# Mutating a nanobody against an Aha1-like protein

The nanobody covers a surface of helices and neighbouring loops, where aromatic and aliphatic side chains lie among polar and charged ones. This surface belongs to the target, an Activator of Hsp90 ATPase homologue 1/2-like C-terminal domain-containing protein.

Target sequence, possibly a single domain: MARNSGTAGNSGAAGYVPSVSEDAVRKATGRGWSEWFVLLDGAGATEWTHAEMARWLKGEQGASAWWSQMVTVEYERARGLRQVHEKADGFAASASKTLPVAVEELHGWWAEAGRRRRWLAAKGITVRKSTAPKSVRMTWSDGSSVNATFFAKGEGKSQVTVDHEKLADAEAVARMKAEWKEALGRLAELVAGGGKGRAARRAAG

Starting nanobody: QVQLVESGGGLVQAGGSLRLSCAASGSISGIYYMGWYRQAPGKQRELVAAIMYNDLIGYADSVKGRFTLSRDNAKNTVYLQMNSLKPEDTAVYYCNVLTRNNYWGQGTQVTVSS

The predicted pose of the binder on its target:
């Protein structure tokens, strides 16, 4: 039996404002934002993934495909949800590292299979898309998704951020965070050992 | 912080067309959706069309079949093609980008004369 427990009174994080009017959501769904959020709180939705919330809203509460996603998004914003390693379509691990190379060179260490194999031991990786120097998208051997994004950080420095998504569970997240830390460490050693001062002058020439 | 650059509004006769565009720049990681709302004088702001991160598009019933929303992800830009415009489409059209924060453009006037 669901209970409408409005005692806490806060339907959202401090400063939260819904992106869609109360009238619009009520007309489309039959409930206002505070009503939806009380219902989701009562169902324990803060423990669910995005996909689980949207599926429950559509299947159990009769929301349309569009509104089931919209209510989920607004609830996540209102409750400060969406952890770095728990994305809507599975579990996710993130890692970042700043390295003493230009962003174009860092991208090449990820995009070119021969260069990538020198620091990343994993097999069965498919590069699905490479957009130089901004990103490399890869499919891992287990079917999970890796998005590497690259950012220039000034004088001969750049950062890579790895977002490894669609992992099966929290154990896989912990494992992949450790593996990315080690792999990025190996990449950093390769880059540092590869003639760092002179490489920078030659790259500029 | 997110900056929104809107363009394409104006005055048009009924039956005509306009194309709105909105480009988002700045701290734009993690976009949940992008799209357009409108507000006519004396009325509440209403959704016109928006596209979710998973490519699901929502349209207001009053514009289905006449308006088409599209997105260029590489440029973080949405376009609203508005065809067969009617006087009741007259409103200020606001670009909306939702990340962790909710960003609104300054609005562009669309006026449809009979």
């Amino acid at each position: 039996m669901a209970r409408n427990s409005g005692t806490a009174g806060n339907s959202g994080a401090a400063g939260y404002v819904p992106s869609v009017s109360e009238d619009a959501v009520r007309k489309a769904t039959g409930r206002g934002w505070s009503e939806w959020f009380v219902l989701l709180d009562g169902a324990g939705a803060t423990e669910w993934t995005h996909a689980e919330m949207a599926r429950w809203l559509k299947g159990e509460q009769g929301a349309s495909a569009w509104w089931s996603q919209m209510v989920t998004v607004e609830y996540e914003r209102a409750r400060g949800l969406r952890q770095v390693h728990e994305k809507a379509d599975g579990f996710a691990a993130s890692a970042s590292k700043t390295l003493p190379v230009a962003v174009e060179e860092l991208h090449g260490w990820w995009a070119e299979a021969g260069r990538r194999r020198r620091w990343l031991a994993a097999k069965g990786i498919t590069v699905r898309k490479s957009t130089a120097p901004k990103s490399v998208r890869m499919t891992w051997s287990d079917g999970s998704s890796v998005n590497a994004t690259f950012f220039a950080k000034g004088e001969g420095k750049s950062q890579v951020t790895v977002d490894h998504e669609k992992l099966a569970d929290a154990e896989a997240v912990a494992r992949m965070k450790a593996e990315w830390k080690e792999a990025l460490g190996r990449l950093a050693e390769l880059v540092a050992g590869g003639g760092k001062g002179r490489a920078a002058r030659r790259a500029a020439g | 912080q997110v900056q929104l650059v809107e363009s394409g509004g104006g005055l048009v006769q009924a039956g005509g067309s306009l194309r709105l565009s909105c480009a988002a720049s700045g701290s734009i990681s993690g976009i949940y959706y992008m799209g357009w709302y409108r507000q006519a004088p004396g009325k509440q702001r209403e959704l016109v069309a928006a596209i979710m991160y998973n490519d699901l598009i929502g349209y207001a019933d009053s514009v289905k079949g006449r308006f088409t929303l599209s997105r260029d992800n590489a440029k973080n830009t949405v376009y609203l093609q508005m065809n067969s415009l009617k006087p009741e489409d007259t409103a200020v059209y606001y670009c909306n980008v939702l990340t962790r924060n909710n960003y609104w453009g300054q609005g562009t006037q669309v006026t449809v004369s009979s």

All structures and binding effects here are computed estimates, untested by experiment. Numbering runs sequentially along each chain and follows no antibody scheme. Each round mutates the parent, the best design so far, which is replaced only when a variant improves on it.

## Round 1: N102→T

Q: Binder N102, in CDR3, grazes target S19 and R77. Which way is N102→T predicted to shift affinity?

A: Neither way. The pose moves, and threonine brushes only target R77. Trading one marginal contact for another probably matters little.

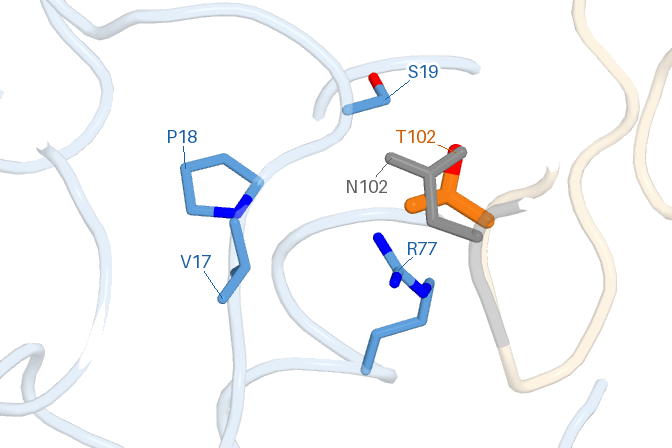
N102→T near target V17, P18, S19 and R77, with the old side chain gray, the new one orange and target residues blue. Throughout, dashed lines are the polar contacts of just the one model drawn; a bond that most other predictions lack is treated as absent in the text.

## Round 2: M52→Y

Q: Binder M52, in CDR2, rests against target W66, Q69 and M70. With M52→Y, would the complex be more or less stable?

A: Less stable, by prediction. The variant has no reliable pose, so any explanation is tentative, but tyrosine's hydroxyl may suit this largely nonpolar patch poorly.

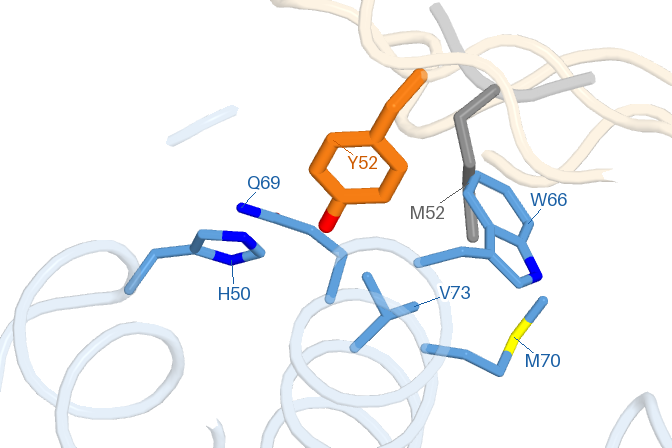
M52→Y with target H50, W66, Q69, M70 and V73.

## Round 3: M52→F

Q: M52→F replaces the same methionine, lying on target W66, Q69 and M70. What affinity change is expected?

A: None to speak of. Phenylalanine keeps those partners, while the pose shifts and binder A50 leaves target W66. A ring seems acceptable here without the hydroxyl. The parent keeps methionine.

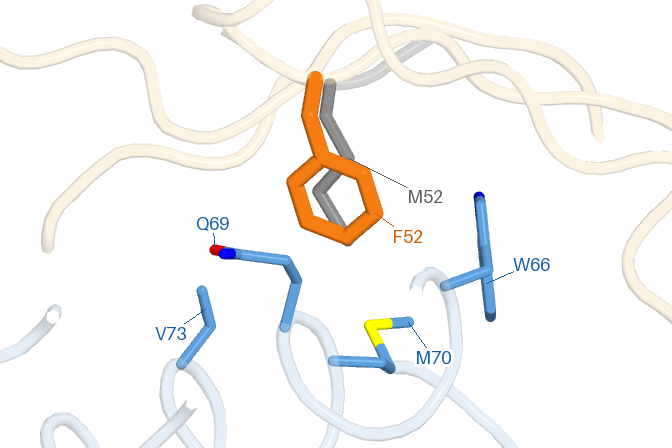
M52→F with target W66, Q69, M70 and V73.

## Round 4: A50→D

Q: Binder A50, in CDR2, sits against target W66. Any binding benefit from A50→D?

A: None; it is a predicted liability. The pose is uncertain, but pressing a carboxylate against tryptophan would plausibly strip away its water without compensation.

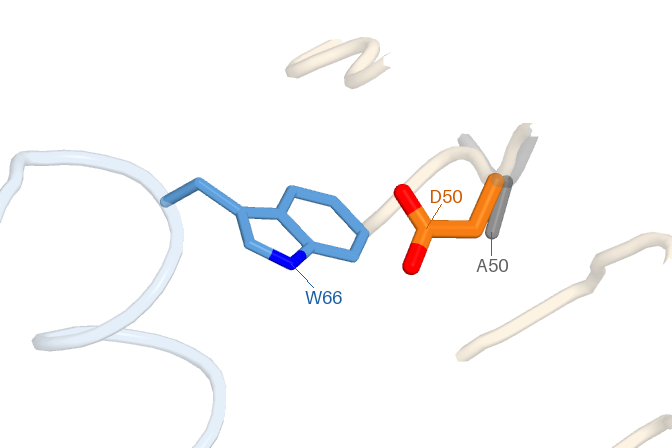
A50→D, laid onto the parent's pose, with target W66.

## Round 5: Y53→S and R100→Y

Q: Binder Y53 (CDR2) hydrogen-bonds to and leans on target H50, while binder R100 (CDR3) skims target R77. True or false: Y53→S with R100→Y weakens binding.

A: False; predicted binding barely shifts. With no dependable pose, there is no telling whether both mutations are harmless or their effects cancel.

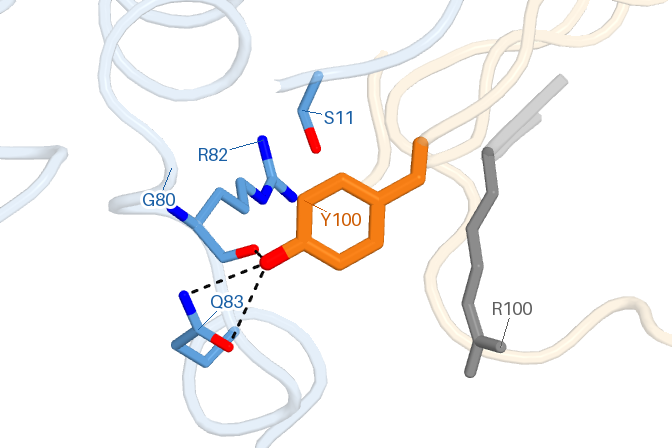
R100→Y with target S11, G80, R82 and Q83.

## Round 6: G58→S and T99→I

Q: Binder G58 (CDR2) and T99 (CDR3) lightly touch target W66 and R77, respectively. How do G58→S and T99→I together affect the thermodynamic favourability of binding?

A: It is predicted to go down. Both add bulk, but the model settles on no trustworthy pose, and neither can be blamed individually.

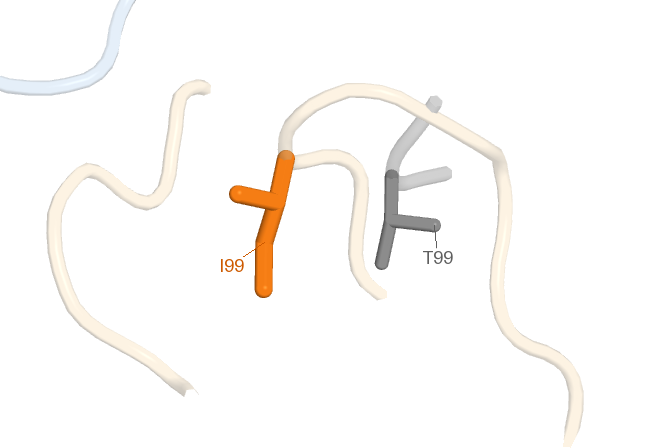
T99→I, with no target residue close enough to draw.

## Round 7: Y53→S

Q: Binder Y53 has its hydrogen bond and packing with target H50. In which direction does Y53→S alone move affinity?

A: Neither; affinity is likely unchanged. In a shifted pose, serine gives up H50 and just reaches target A88. Binder R100 now settles against target V84, which may offset the loss.

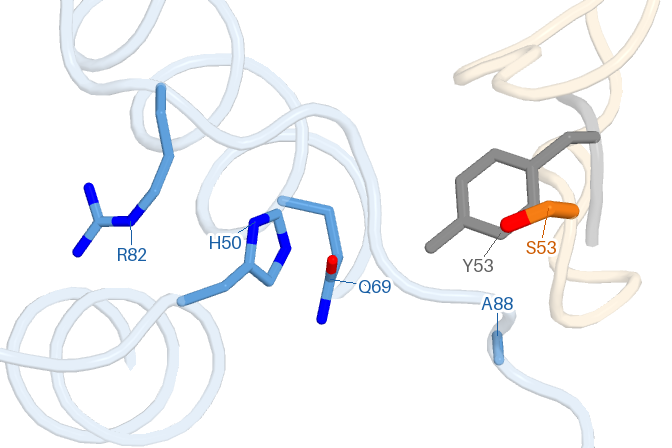
Y53→S with target H50, Q69, R82 and A88.

## Round 8: L56→F

Q: Binder L56, in CDR2, lies against target A65 and Q69. Would L56→F make the complex more or less stable?

A: More stable in the model, and this becomes the parent. Phenylalanine keeps both partners and adds target W66, suggesting that the broader ring covers the helix better.

The pose also moves, which may contribute. Binder I31's backbone hydrogen-bonds to target R82, and binder Y53 bonds to and packs against target E76. Binder Y33 loses its bond to target S19, and binder Y37 leaves target V20.

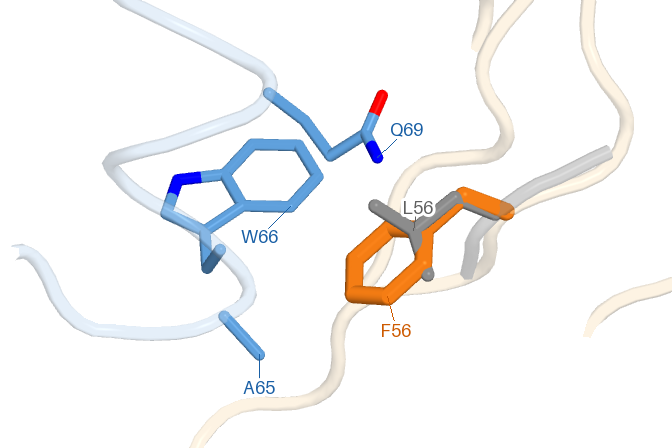
L56→F with target A65, W66 and Q69, the old binder laid onto the new pose.

## Round 9: M52→F and N102→Q

Q: Binder M52 now contacts target W66, Q69, M70 and V73, and binder N102 rests on target S19. What affinity change is expected from M52→F with N102→Q?

A: An increase, and both mutations carry forward. Each new residue keeps its predecessor's partners. As the pose adjusts, binder Y33 regains its bond to target S19 and binder L47 meets target M70, though binder Y53 stops packing on target E76. M52→F was neutral in an earlier parent, but neither mutation is tested alone in this one, so the credit belongs to the pair.

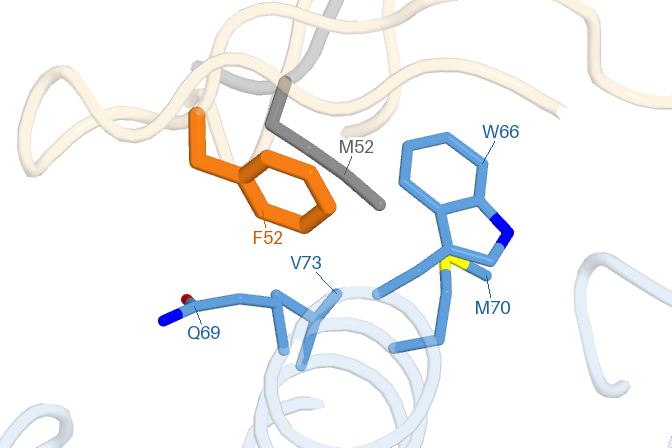
M52→F with target W66, Q69, M70 and V73.

## Round 10: Q102→T

Q: Binder Q102 lies against target S19. Does Q102→T bring any binding benefit?

A: No, it is predicted to hurt. Threonine loses S19 and only grazes target R77. Binder L47 leaves target M70, while binder Y53 returns to target E76. Threonine seems too short to reach S19, which would have cost little in round 1, when asparagine hardly reached it either.

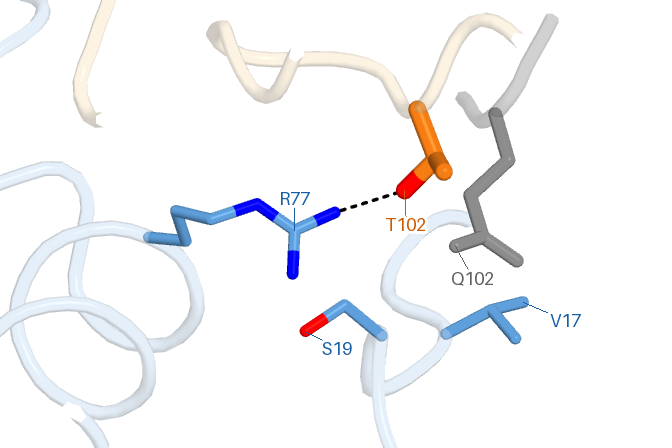
Q102→T with target V17, S19 and R77.

## Round 11: Y53→S and N54→G

Q: Binder Y53 hydrogen-bonds to target H50 and packs against H50 and R82. Its CDR2 neighbour N54 brushes target H50 and Q69. True or false: Y53→S with N54→G weakens binding.

A: True, by prediction. Serine scarcely meets H50, glycine makes no lasting contact, and the shifted pose breaks binder Y33's bond to target S19. Tyrosine may matter more now than in round 7, but glycine's flexibility could also be responsible.

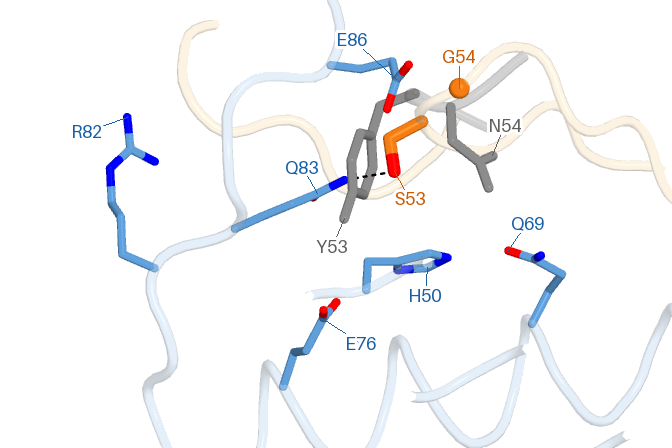
Y53→S and N54→G with target H50, Q69, E76, R82, Q83 and E86.

## Round 12: L98→H

Q: Binder L98, in CDR3, packs against target S19 and R77. How does L98→H affect the favourability of binding?

A: Computed favourability falls. Histidine keeps both partners, and the shifted pose even adds hydrogen bonds from binder Y33 to target E74 and from binder Q102 to target V17's backbone. The contacts do not explain the loss; burying a polar ring beside arginine may be costly.

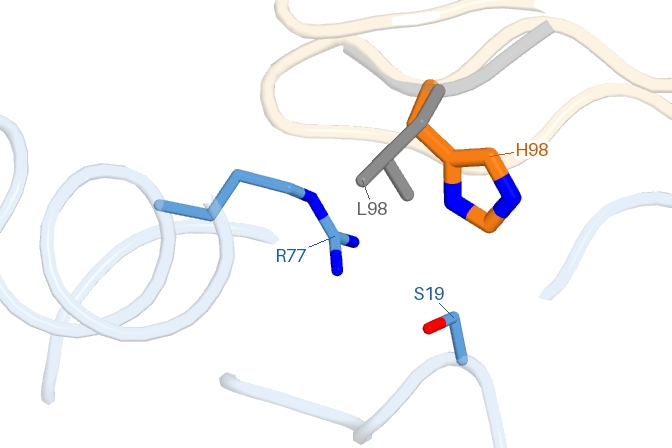
L98→H with target S19 and R77, the old binder laid onto the new pose.

## Round 13: L98→V

Q: L98→V replaces the same leucine against target S19 and R77. Which way does affinity move?

A: Upward, the model predicts, giving a new parent. Valine holds both contacts, and binder Q102 gains hydrogen bonds to the backbone of target V17 and P18, although binder L47 leaves target M70. A smaller side chain that stays nonpolar may let CDR3 sit more snugly.

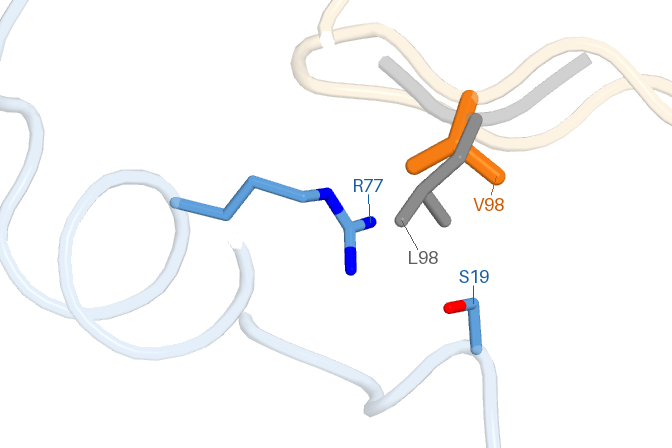
L98→V with target S19 and R77, the old binder laid onto the new pose.

## Round 14: F52→L

Q: Binder F52 spans target W66, Q69, M70 and V73. Would the complex be more or less stable with F52→L?

A: It is expected to be less stable. Leucine loses M70, and the pose shifts, breaking binder T99's backbone bond to target R77. New contacts from binder Y33 and Y53 to target E74 and E76 apparently cannot compensate. Leucine probably lacks the reach of methionine or phenylalanine.

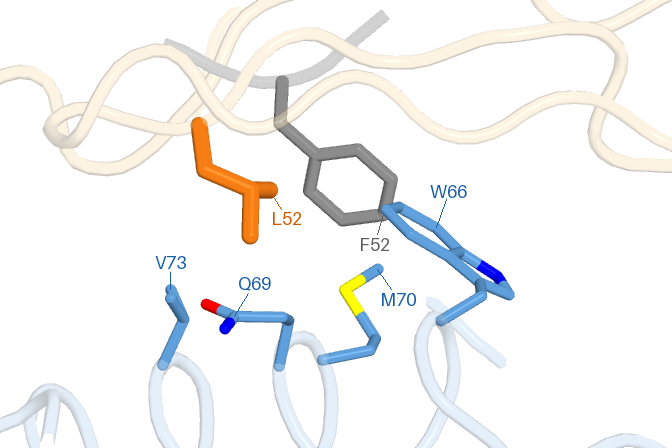
F52→L with target W66, Q69, M70 and V73.

## Round 15: Y53→S and R100→Y

Q: Binder Y53 now hydrogen-bonds to target H50 and E76 and packs against H50 and R82. Binder R100's backbone bonds to target R77. What affinity change is expected from Y53→S with R100→Y in this parent?

A: A decrease. The pose moves, and Y100 keeps the backbone bond, but S53 holds no steady contact. The pair was neutral in round 5, so Y53 may now have more to lose, though the two effects are not separated.

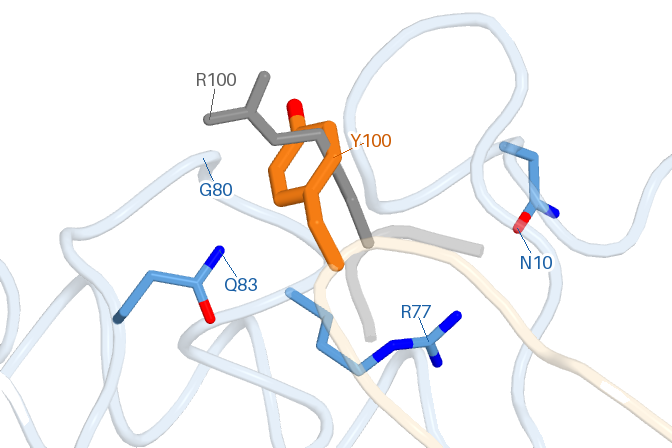
R100→Y with target N10, R77, G80 and Q83.

## Round 16: R100→L

Q: Binder R100 engages target R77 through a backbone hydrogen bond. Any binding benefit from R100→L?

A: Yes, a predicted benefit, and the mutation is kept. Leucine preserves that bond and packs against target R77 and Q83, while binder Y53 gains packing on target E76 and H85. Leucine plausibly covers the nonpolar stems of R77 and Q83 while removing a positive charge from an arginine-rich region.

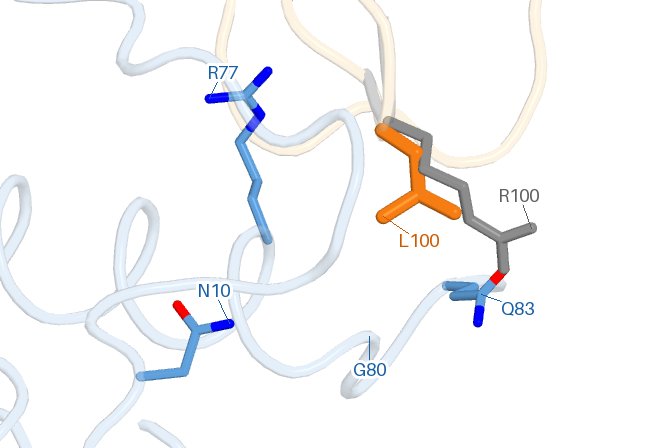
R100→L with target N10, R77, G80 and Q83.

## What the target wants

The best design is round 16's, carrying M52→F, L56→F, L98→V, R100→L and N102→Q. Its predicted binding is far better than the starting nanobody's, and its interface is modelled with confidence.

Final nanobody: QVQLVESGGGLVQAGGSLRLSCAASGSISGIYYMGWYRQAPGKQRELVAAIFYNDFIGYADSVKGRFTLSRDNAKNTVYLQMNSLKPEDTAVYYCNVVTLNQYWGQGTQVTVSS

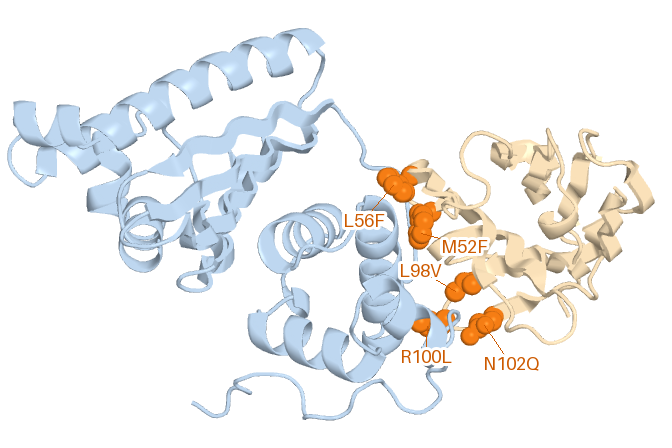
The final complex, with the target pale blue, the binder pale orange and side chains that differ from the start as orange spheres.

Over the helical patch of target A65, W66, Q69, M70 and V73, the predictions favour nonpolar cover: phenylalanine at binder 52 and 56, supported by binder L47 and A50.

Around target S19 and R77, they favour compact valine at binder 98, leucine at 100 and glutamine at 102, which reaches the backbone of target V17 and P18. The backbones of binder 99 and 100 hydrogen-bond to target R77.

Tyrosines combine packing with hydrogen bonding. Binder Y53 bonds to target H50, E76 and R82, and seems worth keeping in this pose. Binder Y32 lies across target V73, E76, R77 and H85, binder Y33 bonds to target S19, and binder D55 forms a salt bridge with target K87, though no mutation tests these residues.

The predictions argue against aspartate at binder 50, tyrosine or leucine at 52, histidine at 98, and threonine in place of Q102. They also disfavour G58→S with T99→I and, in the later parents, Y53→S with either N54→G or R100→Y.